The target is cystatin C from the pearly razorfish, Xyrichtys novacula, a member of a family of cysteine protease inhibitors. The site covers one face of its main helix, the strand beside it, and a stretch of loop and strand from later in the chain.

Target sequence: MKIVLMLLTAVFSVGSERLVGGFTEISVDDAGALKALDIAVQEHNERSNNMYISGVREVRKVEVQVVEGILYKIHVIMGNTPCRKTSALKQCTVHGDSELTRPYECTFRVWQRPWLGETQVWEKCP

Starting design, a 79-residue minibinder: QSPRFINILIRIEDKDESVKEILKSIESSLKEAKKGDIVKIMPYEGNFNIDEEEWKKELKKLGFKVLYVGKRGIFIKKQ

All structures and effects described here are computed, and none is measured by experiment. Each mutant is built on and compared with the best design so far, called the reference, and mutations are always in the binder. At the start, the binder's first strand pairs with the target backbone from Lys90 to Gly96, while its other strands face the target helix around Leu34 and Asp38.

Pro43Ala replaces a proline in the binder's second strand that has no lasting contact with the target. This mutant is predicted to bind more strongly than the starting design and becomes the reference. Ala43 makes no steady contact either, but binder Arg11 and Tyr44 now reach target Leu89, and binder Tyr68 meets target Asp38. Binder Lys40 loses its packing against Asp38, and binder Arg72 its hydrogen bond to target Gln42. Removing the rigid proline may let the sheet settle differently.

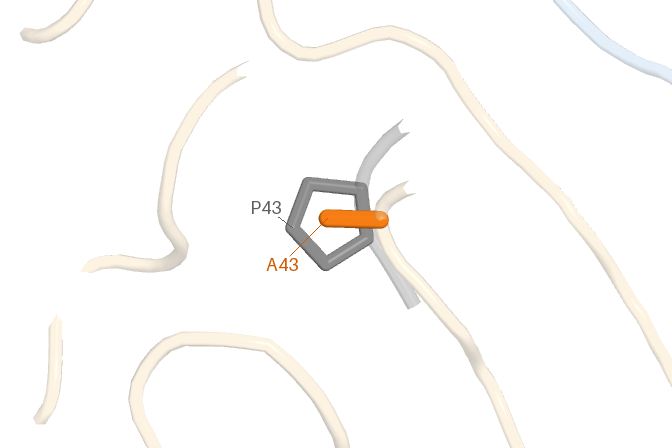
Pro43Ala, with the old side chain in gray and the new one in orange; target residues, blue in other close-ups, are too distant to appear. Dashes in these pictures mark polar contacts in a single prediction; the description keeps to bonds found in a majority of the models.

Leu9Ile, Glu32Leu and Tyr44Ile come together. On the target, Leu9 touches Ile53 and Cys83, Glu32 rests on His95, and Tyr44 lies against Ile53 and Ser87 while hydrogen bonding to the Leu89 backbone. The binder with these mutations should bind more avidly than the reference, and all three are kept. Ile9 adds target Thr81 and Cys92 to its packing, Leu32 stays on His95, and Ile44 retains only Ile53. Compact aliphatic side chains plausibly suit this largely nonpolar patch, though this mutant cannot separate their effects.

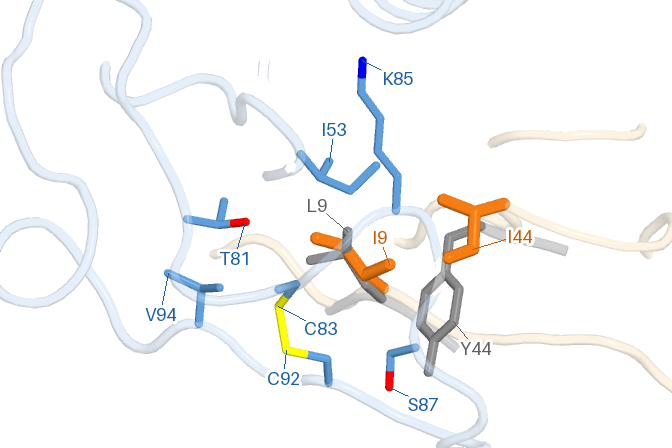
Leu9Ile and Tyr44Ile, with target residues including Ile53, Thr81, Cys83 and Cys92.

Ile9Leu reverts the first-strand residue lying among target Ile53, Thr81, Cys83 and Cys92. Predicted affinity holds steady, and the reference keeps Ile9. Leucine gives up the packing with Thr81 and Cys92 but preserves the backbone hydrogen bond to Cys92. Either side chain serves, so the preceding gain probably comes from position 32, position 44 or both.

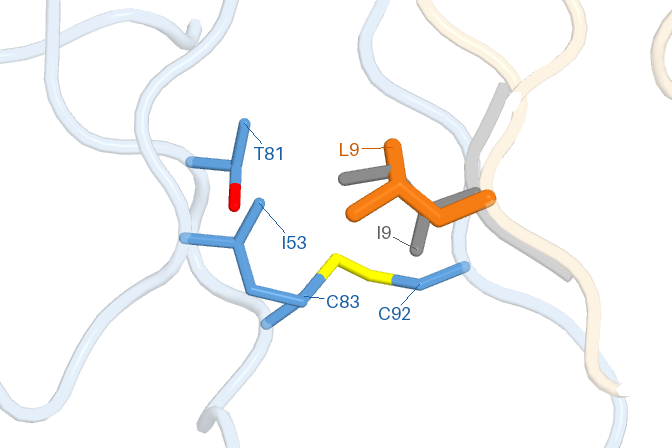
Ile9Leu beside target Ile53, Thr81, Cys83 and Cys92.

Glu13Lys changes a loop residue that grazes target Lys90, and Ser25Glu changes a first-helix residue just within reach of target Gln91. With both, the modelled complex seems more tightly bound, and the pair is carried forward. Glu25 lies against Lys90 and forms a salt bridge with it, while Lys13 only brushes target Ala88. The new charge pair is the likeliest explanation, although neither mutation is tested alone.

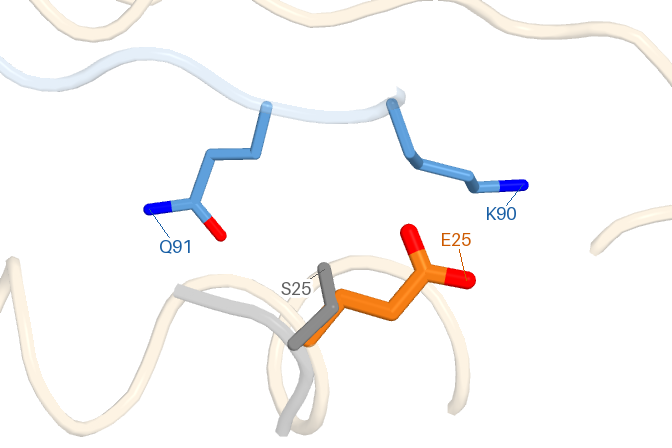
Ser25Glu with target Lys90 and Gln91.

Arg11Phe is paired with Phe75Leu. Arg11, in the first strand, hydrogen bonds to the backbone of target Lys85, Ser87 and Leu89; Phe75, in the fourth, covers target Leu34, Leu37 and Asp38. The mutant loses predicted affinity and is dropped. Phe11 sits against target Ser87 and Ala88 and still pairs with the Lys90 backbone, but its ring cannot replace arginine's hydrogen bonds. Leu75 no longer reaches Leu37, and binder Asn7 loses its bond to target Val56. Any of these losses could contribute.

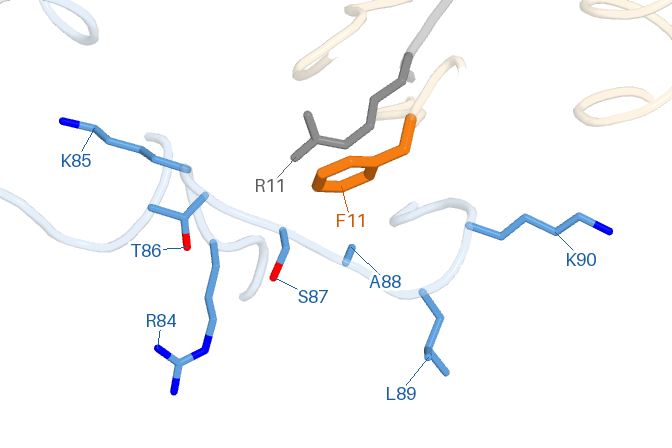
Arg11Phe alongside the target loop from Arg84 to Lys90.

Trp55Tyr alters a residue in the binder's second helix with no regular target partner. This binder is expected to bind about as strongly as the reference, which stays unchanged. Tyr55 also remains off the target, which probably explains the tolerance, although binder Arg4 and Ile10 pick up contacts elsewhere.

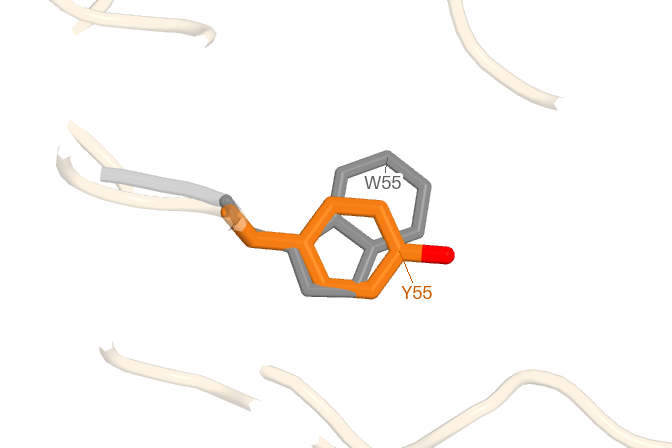
Trp55Tyr, with no target residue near enough to draw.

Lys71Pro falls in a binder loop, at another position without a stable target contact. The mutant should bind about as avidly as the reference and is not adopted. Proline adds no contact, and the loop apparently accommodates its restricted backbone.

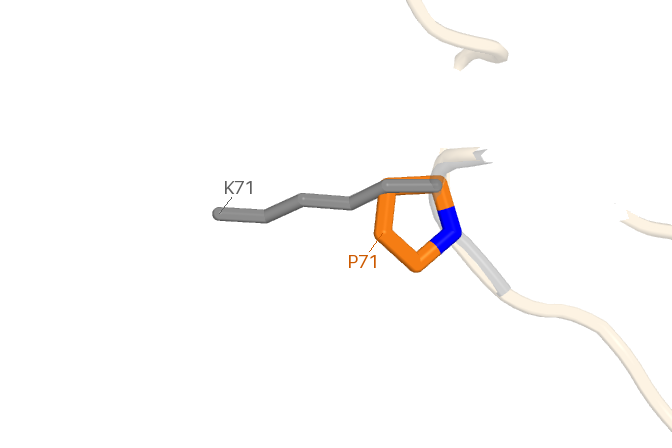
Lys71Pro, with no target residue within drawing range.

Pro3Met and Glu17Asp change two loop residues: Pro3 rests on target Val28, and Glu17 forms a salt bridge with target Lys90. Computed affinity declines, so neither is kept. Met3 only skims Val28 and nearby residues, and binder Ser2 loses its hydrogen bond to the backbone of target Val59. Asp17, shorter by one methylene, lets go of Lys90, although binder Asp16 takes up a bridge instead. A looser N-terminus, the altered bridge or both may be responsible.

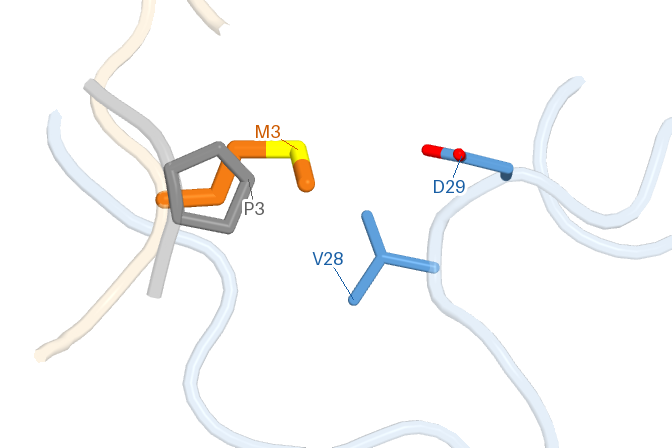
Pro3Met near target Val28 and Asp29.

Asn7Leu comes with Ile26Lys. Asn7 touches target Gly55, hydrogen bonds to the Val56 backbone and pairs its own backbone with Val94, whereas Ile26, in the first helix, scarcely meets target Gln91. The modelled complex seems far more loosely bound, and the reference stands. Both new residues make only glancing contacts. Further along the strand, binder Ile9 loses its pairing with target Cys92, and binder Arg11 its bonds to target Lys85 and Ser87. This suggests that asparagine's amide holds the strand in place, though Lys26 may share the blame.

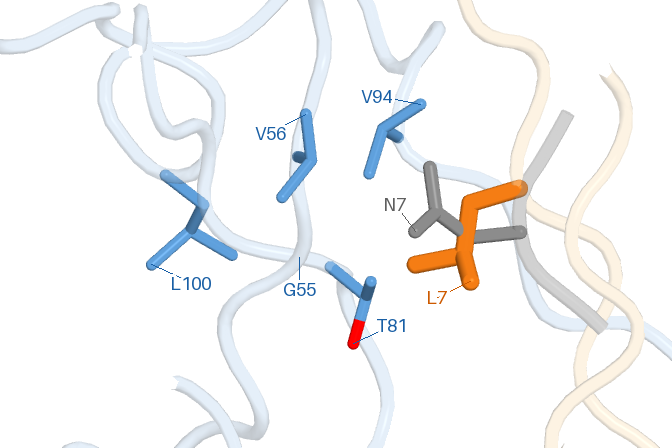
Asn7Leu among target Gly55, Val56, Thr81, Val94 and Leu100.

Ile44Val trims the loop residue that leans on target Ile53. The mutant keeps its predicted affinity, and Ile44 stays in the reference. Valine still reaches Ile53, so the extra carbon of isoleucine appears dispensable.

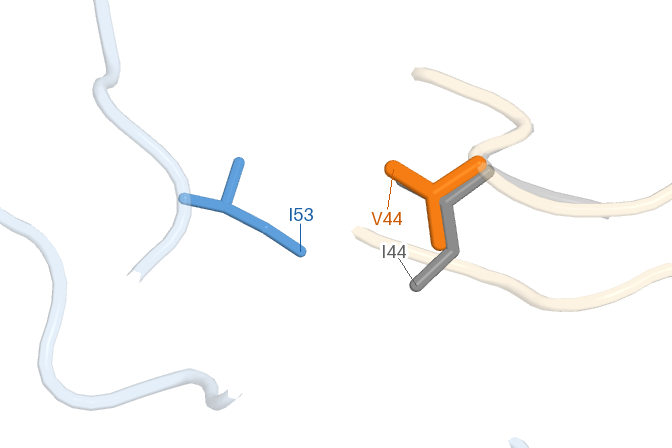
Ile44Val next to target Ile53.

Lys40Gly removes a second-strand side chain that forms a salt bridge with target Asp38 and touches target Val41. This binder is predicted to bind more strongly and becomes the reference. Gly40 has no lasting contact, but binder Ser2 gains a hydrogen bond to the backbone of target Arg60, binder Arg4 bridges to target Asp97, and binder Phe5 meets target Leu37. Binder Ile9 and Leu32 lose some packing. Removing bulk opposite the target helix may allow a better overall fit, worth more than the lost salt bridge.

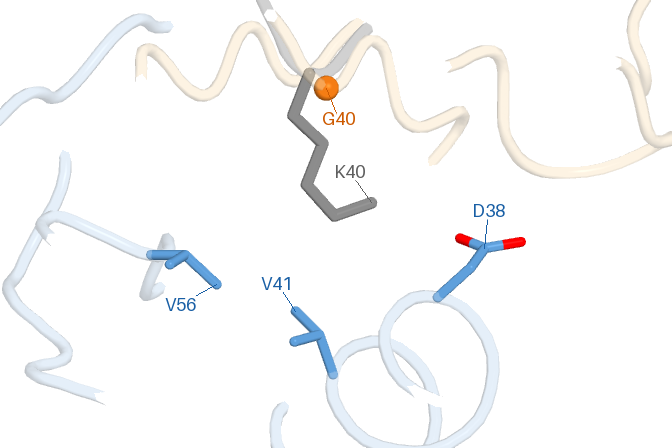
Lys40Gly with target Asp38, Val41 and Val56.

Pro3Trp, Arg11Glu and Ile26Tyr replace, respectively, the contact with target Val28, the hydrogen bonds to the target loop around Ser87, and a faint touch on target Gln91. This mutant should bind far less avidly and is discarded. It cannot be placed reliably on the target, so its contacts are unknown. Glutamate cannot donate hydrogen bonds to backbone carbonyls as arginine does, which is one plausible cause, but the two large aromatics may also interfere.

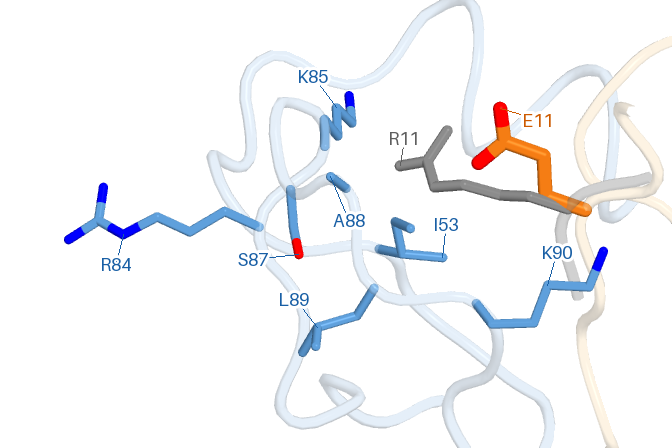
Arg11Glu, overlaid on the reference pose, with target residues including Lys85, Ser87, Leu89 and Lys90.

Lys13Phe, Met42Tyr and Tyr68Trp each introduce an aromatic side chain. Lys13 lightly touches target Ala88 and Lys90, Met42 sits on target Val41, and Tyr68, in the third strand, lies against target Ala31 and Lys35. Predicted affinity declines, and the reference is retained. Phe13 settles on Lys90, Tyr42 stays on Val41, and Trp68 trades Ala31 for target Leu34. Meanwhile binder Ser2 and Arg4 lose their links to target Arg60 and Asp97. The added bulk may shift the binder, but no single mutation can be blamed.

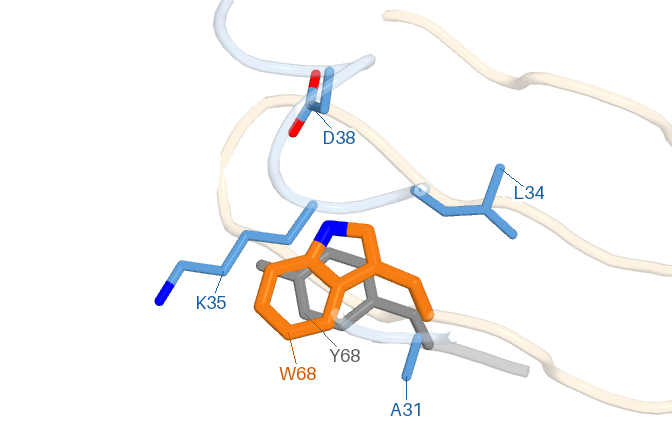
Tyr68Trp facing target Ala31, Leu34, Lys35 and Asp38.

Phe75Trp enlarges the ring that now lies on target Leu34 and Asp38. The modelled complex seems just as tightly bound, so Phe75 remains. Trp75 adds contact with target Leu37 and a hydrogen bond to Asp38, while binder Ser2, Arg4 and Phe5 lose their contacts with target Arg60, Asp97 and Leu37. The gains and losses appear to cancel.

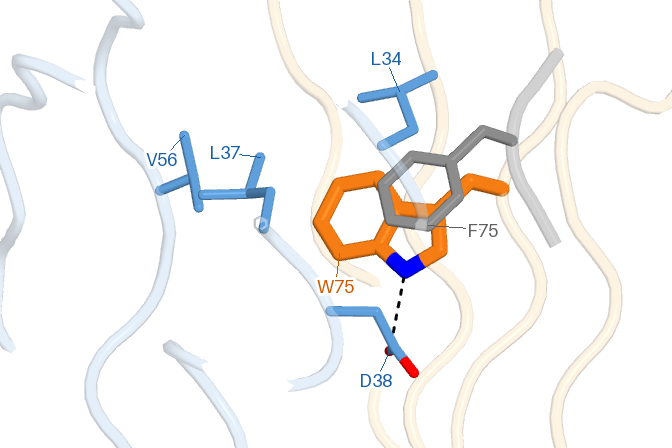
Phe75Trp with target Leu34, Leu37, Asp38 and Val56.

Ser2Tyr replaces a serine near the N-terminus that hydrogen bonds to the backbone of target Val59 and Arg60. The mutant keeps its computed affinity and is not carried forward. Tyr2 spreads over the target's Glu25, Val28 and Arg60 to Val62, and hydrogen bonds to its Glu25 and the backbone of its Ile26 and Val62. Binder Ile38, however, leaves target Val28 and Asp29, which may help offset the larger footprint.

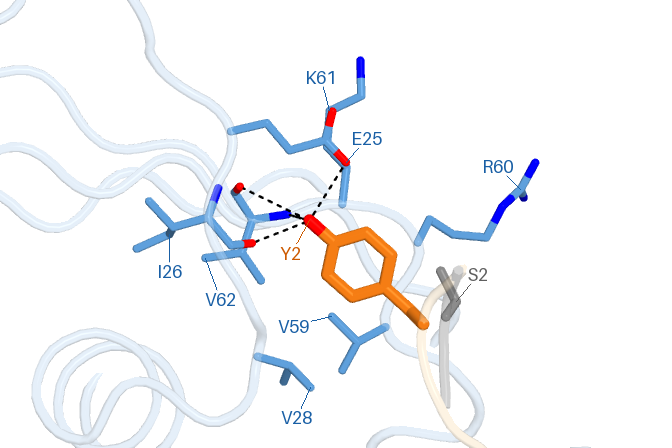
Ser2Tyr with target residues including Glu25, Ile26, Val28, Arg60 and Val62.

Ile26Thr puts a smaller, polar residue where the binder's first helix grazes target Gln91. This binder is predicted to bind about as strongly as the reference, which keeps Ile26. Threonine meets Gln91 just as lightly, suggesting that this side chain contributes little directly.

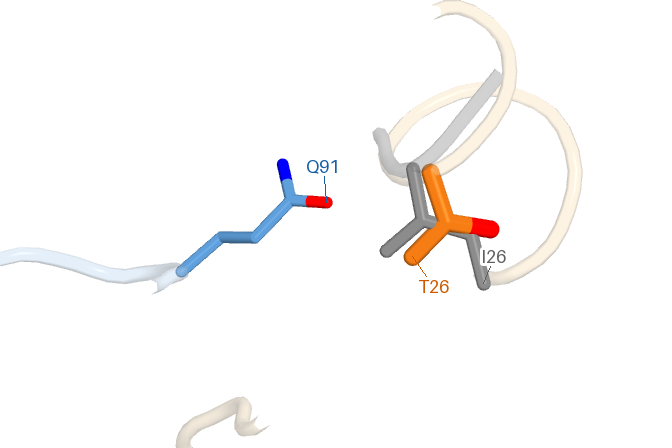
Ile26Thr beside target Gln91.

Ile9Pro, Tyr68Asp and Gly73Ala affect three binder strands. Ile9 touches target Ile53 and pairs with the Cys92 backbone, Tyr68 covers target Ala31 and Lys35, and the Gly73 backbone hydrogen bonds to target Asp38. The mutant is expected to bind far less avidly and is set aside. No dependable bound arrangement emerges, so any explanation rests on chemistry. Proline lacks the amide hydrogen used in strand pairing, aspartate replaces a broad ring with a charge, and alanine may crowd a space suited to glycine.

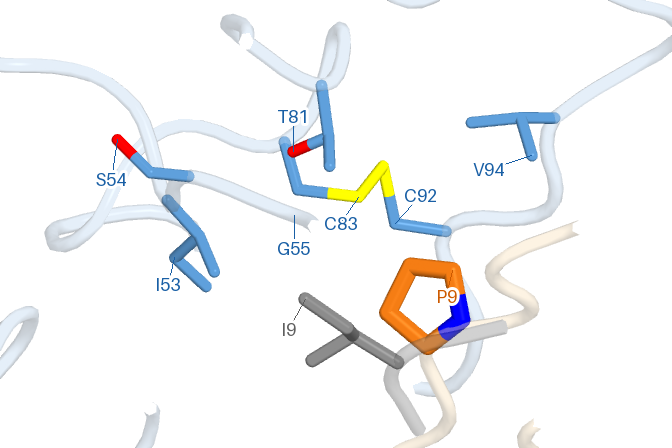
Ile9Pro with target residues including Ile53, Thr81, Cys83 and Cys92.

The best design is the reference established by Lys40Gly, which also carries Leu9Ile, Glu13Lys, Ser25Glu, Glu32Leu, Pro43Ala and Tyr44Ile. It is predicted to bind far more strongly than the starting design, and its interface is modelled with confidence.

Final sequence: QSPRFINIIIRIKDKDESVKEILKEIESSLKLAKKGDIVGIMAIEGNFNIDEEEWKKELKKLGFKVLYVGKRGIFIKKQ

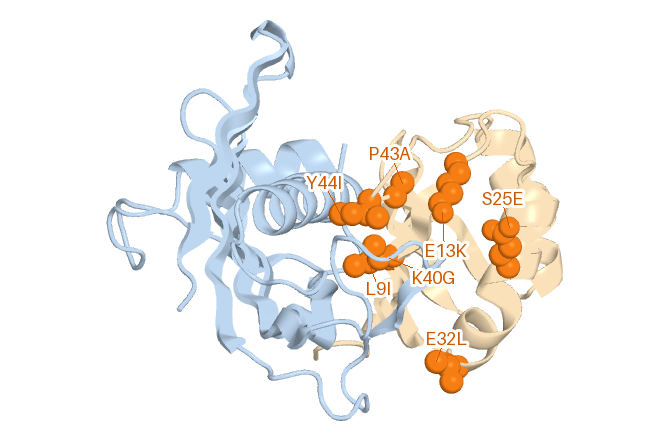
The final complex, with the target in pale blue, the binder in pale orange and side chains that differ from the start as orange spheres.

Against this target, the predictions favor a binder whose first strand pairs with the backbone of target Lys90, Cys92 and Val94. Along that strand they favor hydrogen-bonding side chains at Asn7 and Arg11, with isoleucine or leucine at position 9. A compact aliphatic residue at binder position 44 suits target Ile53, and binder Glu17 and Glu25 complement target Lys90. Opposite the target helix, the preferred binder residues are phenylalanine or tryptophan at 75, glycine over lysine at 40, and alanine over proline at 43.

The changes to avoid are those that strip the hydrogen bonds from binder positions 7 and 11, put proline in the pairing strand, replace Pro3 or Tyr68, or add several bulky rings at once, though each warning comes from combined mutations. Extra contacts alone, as with tyrosine at binder position 2, need not improve predicted binding.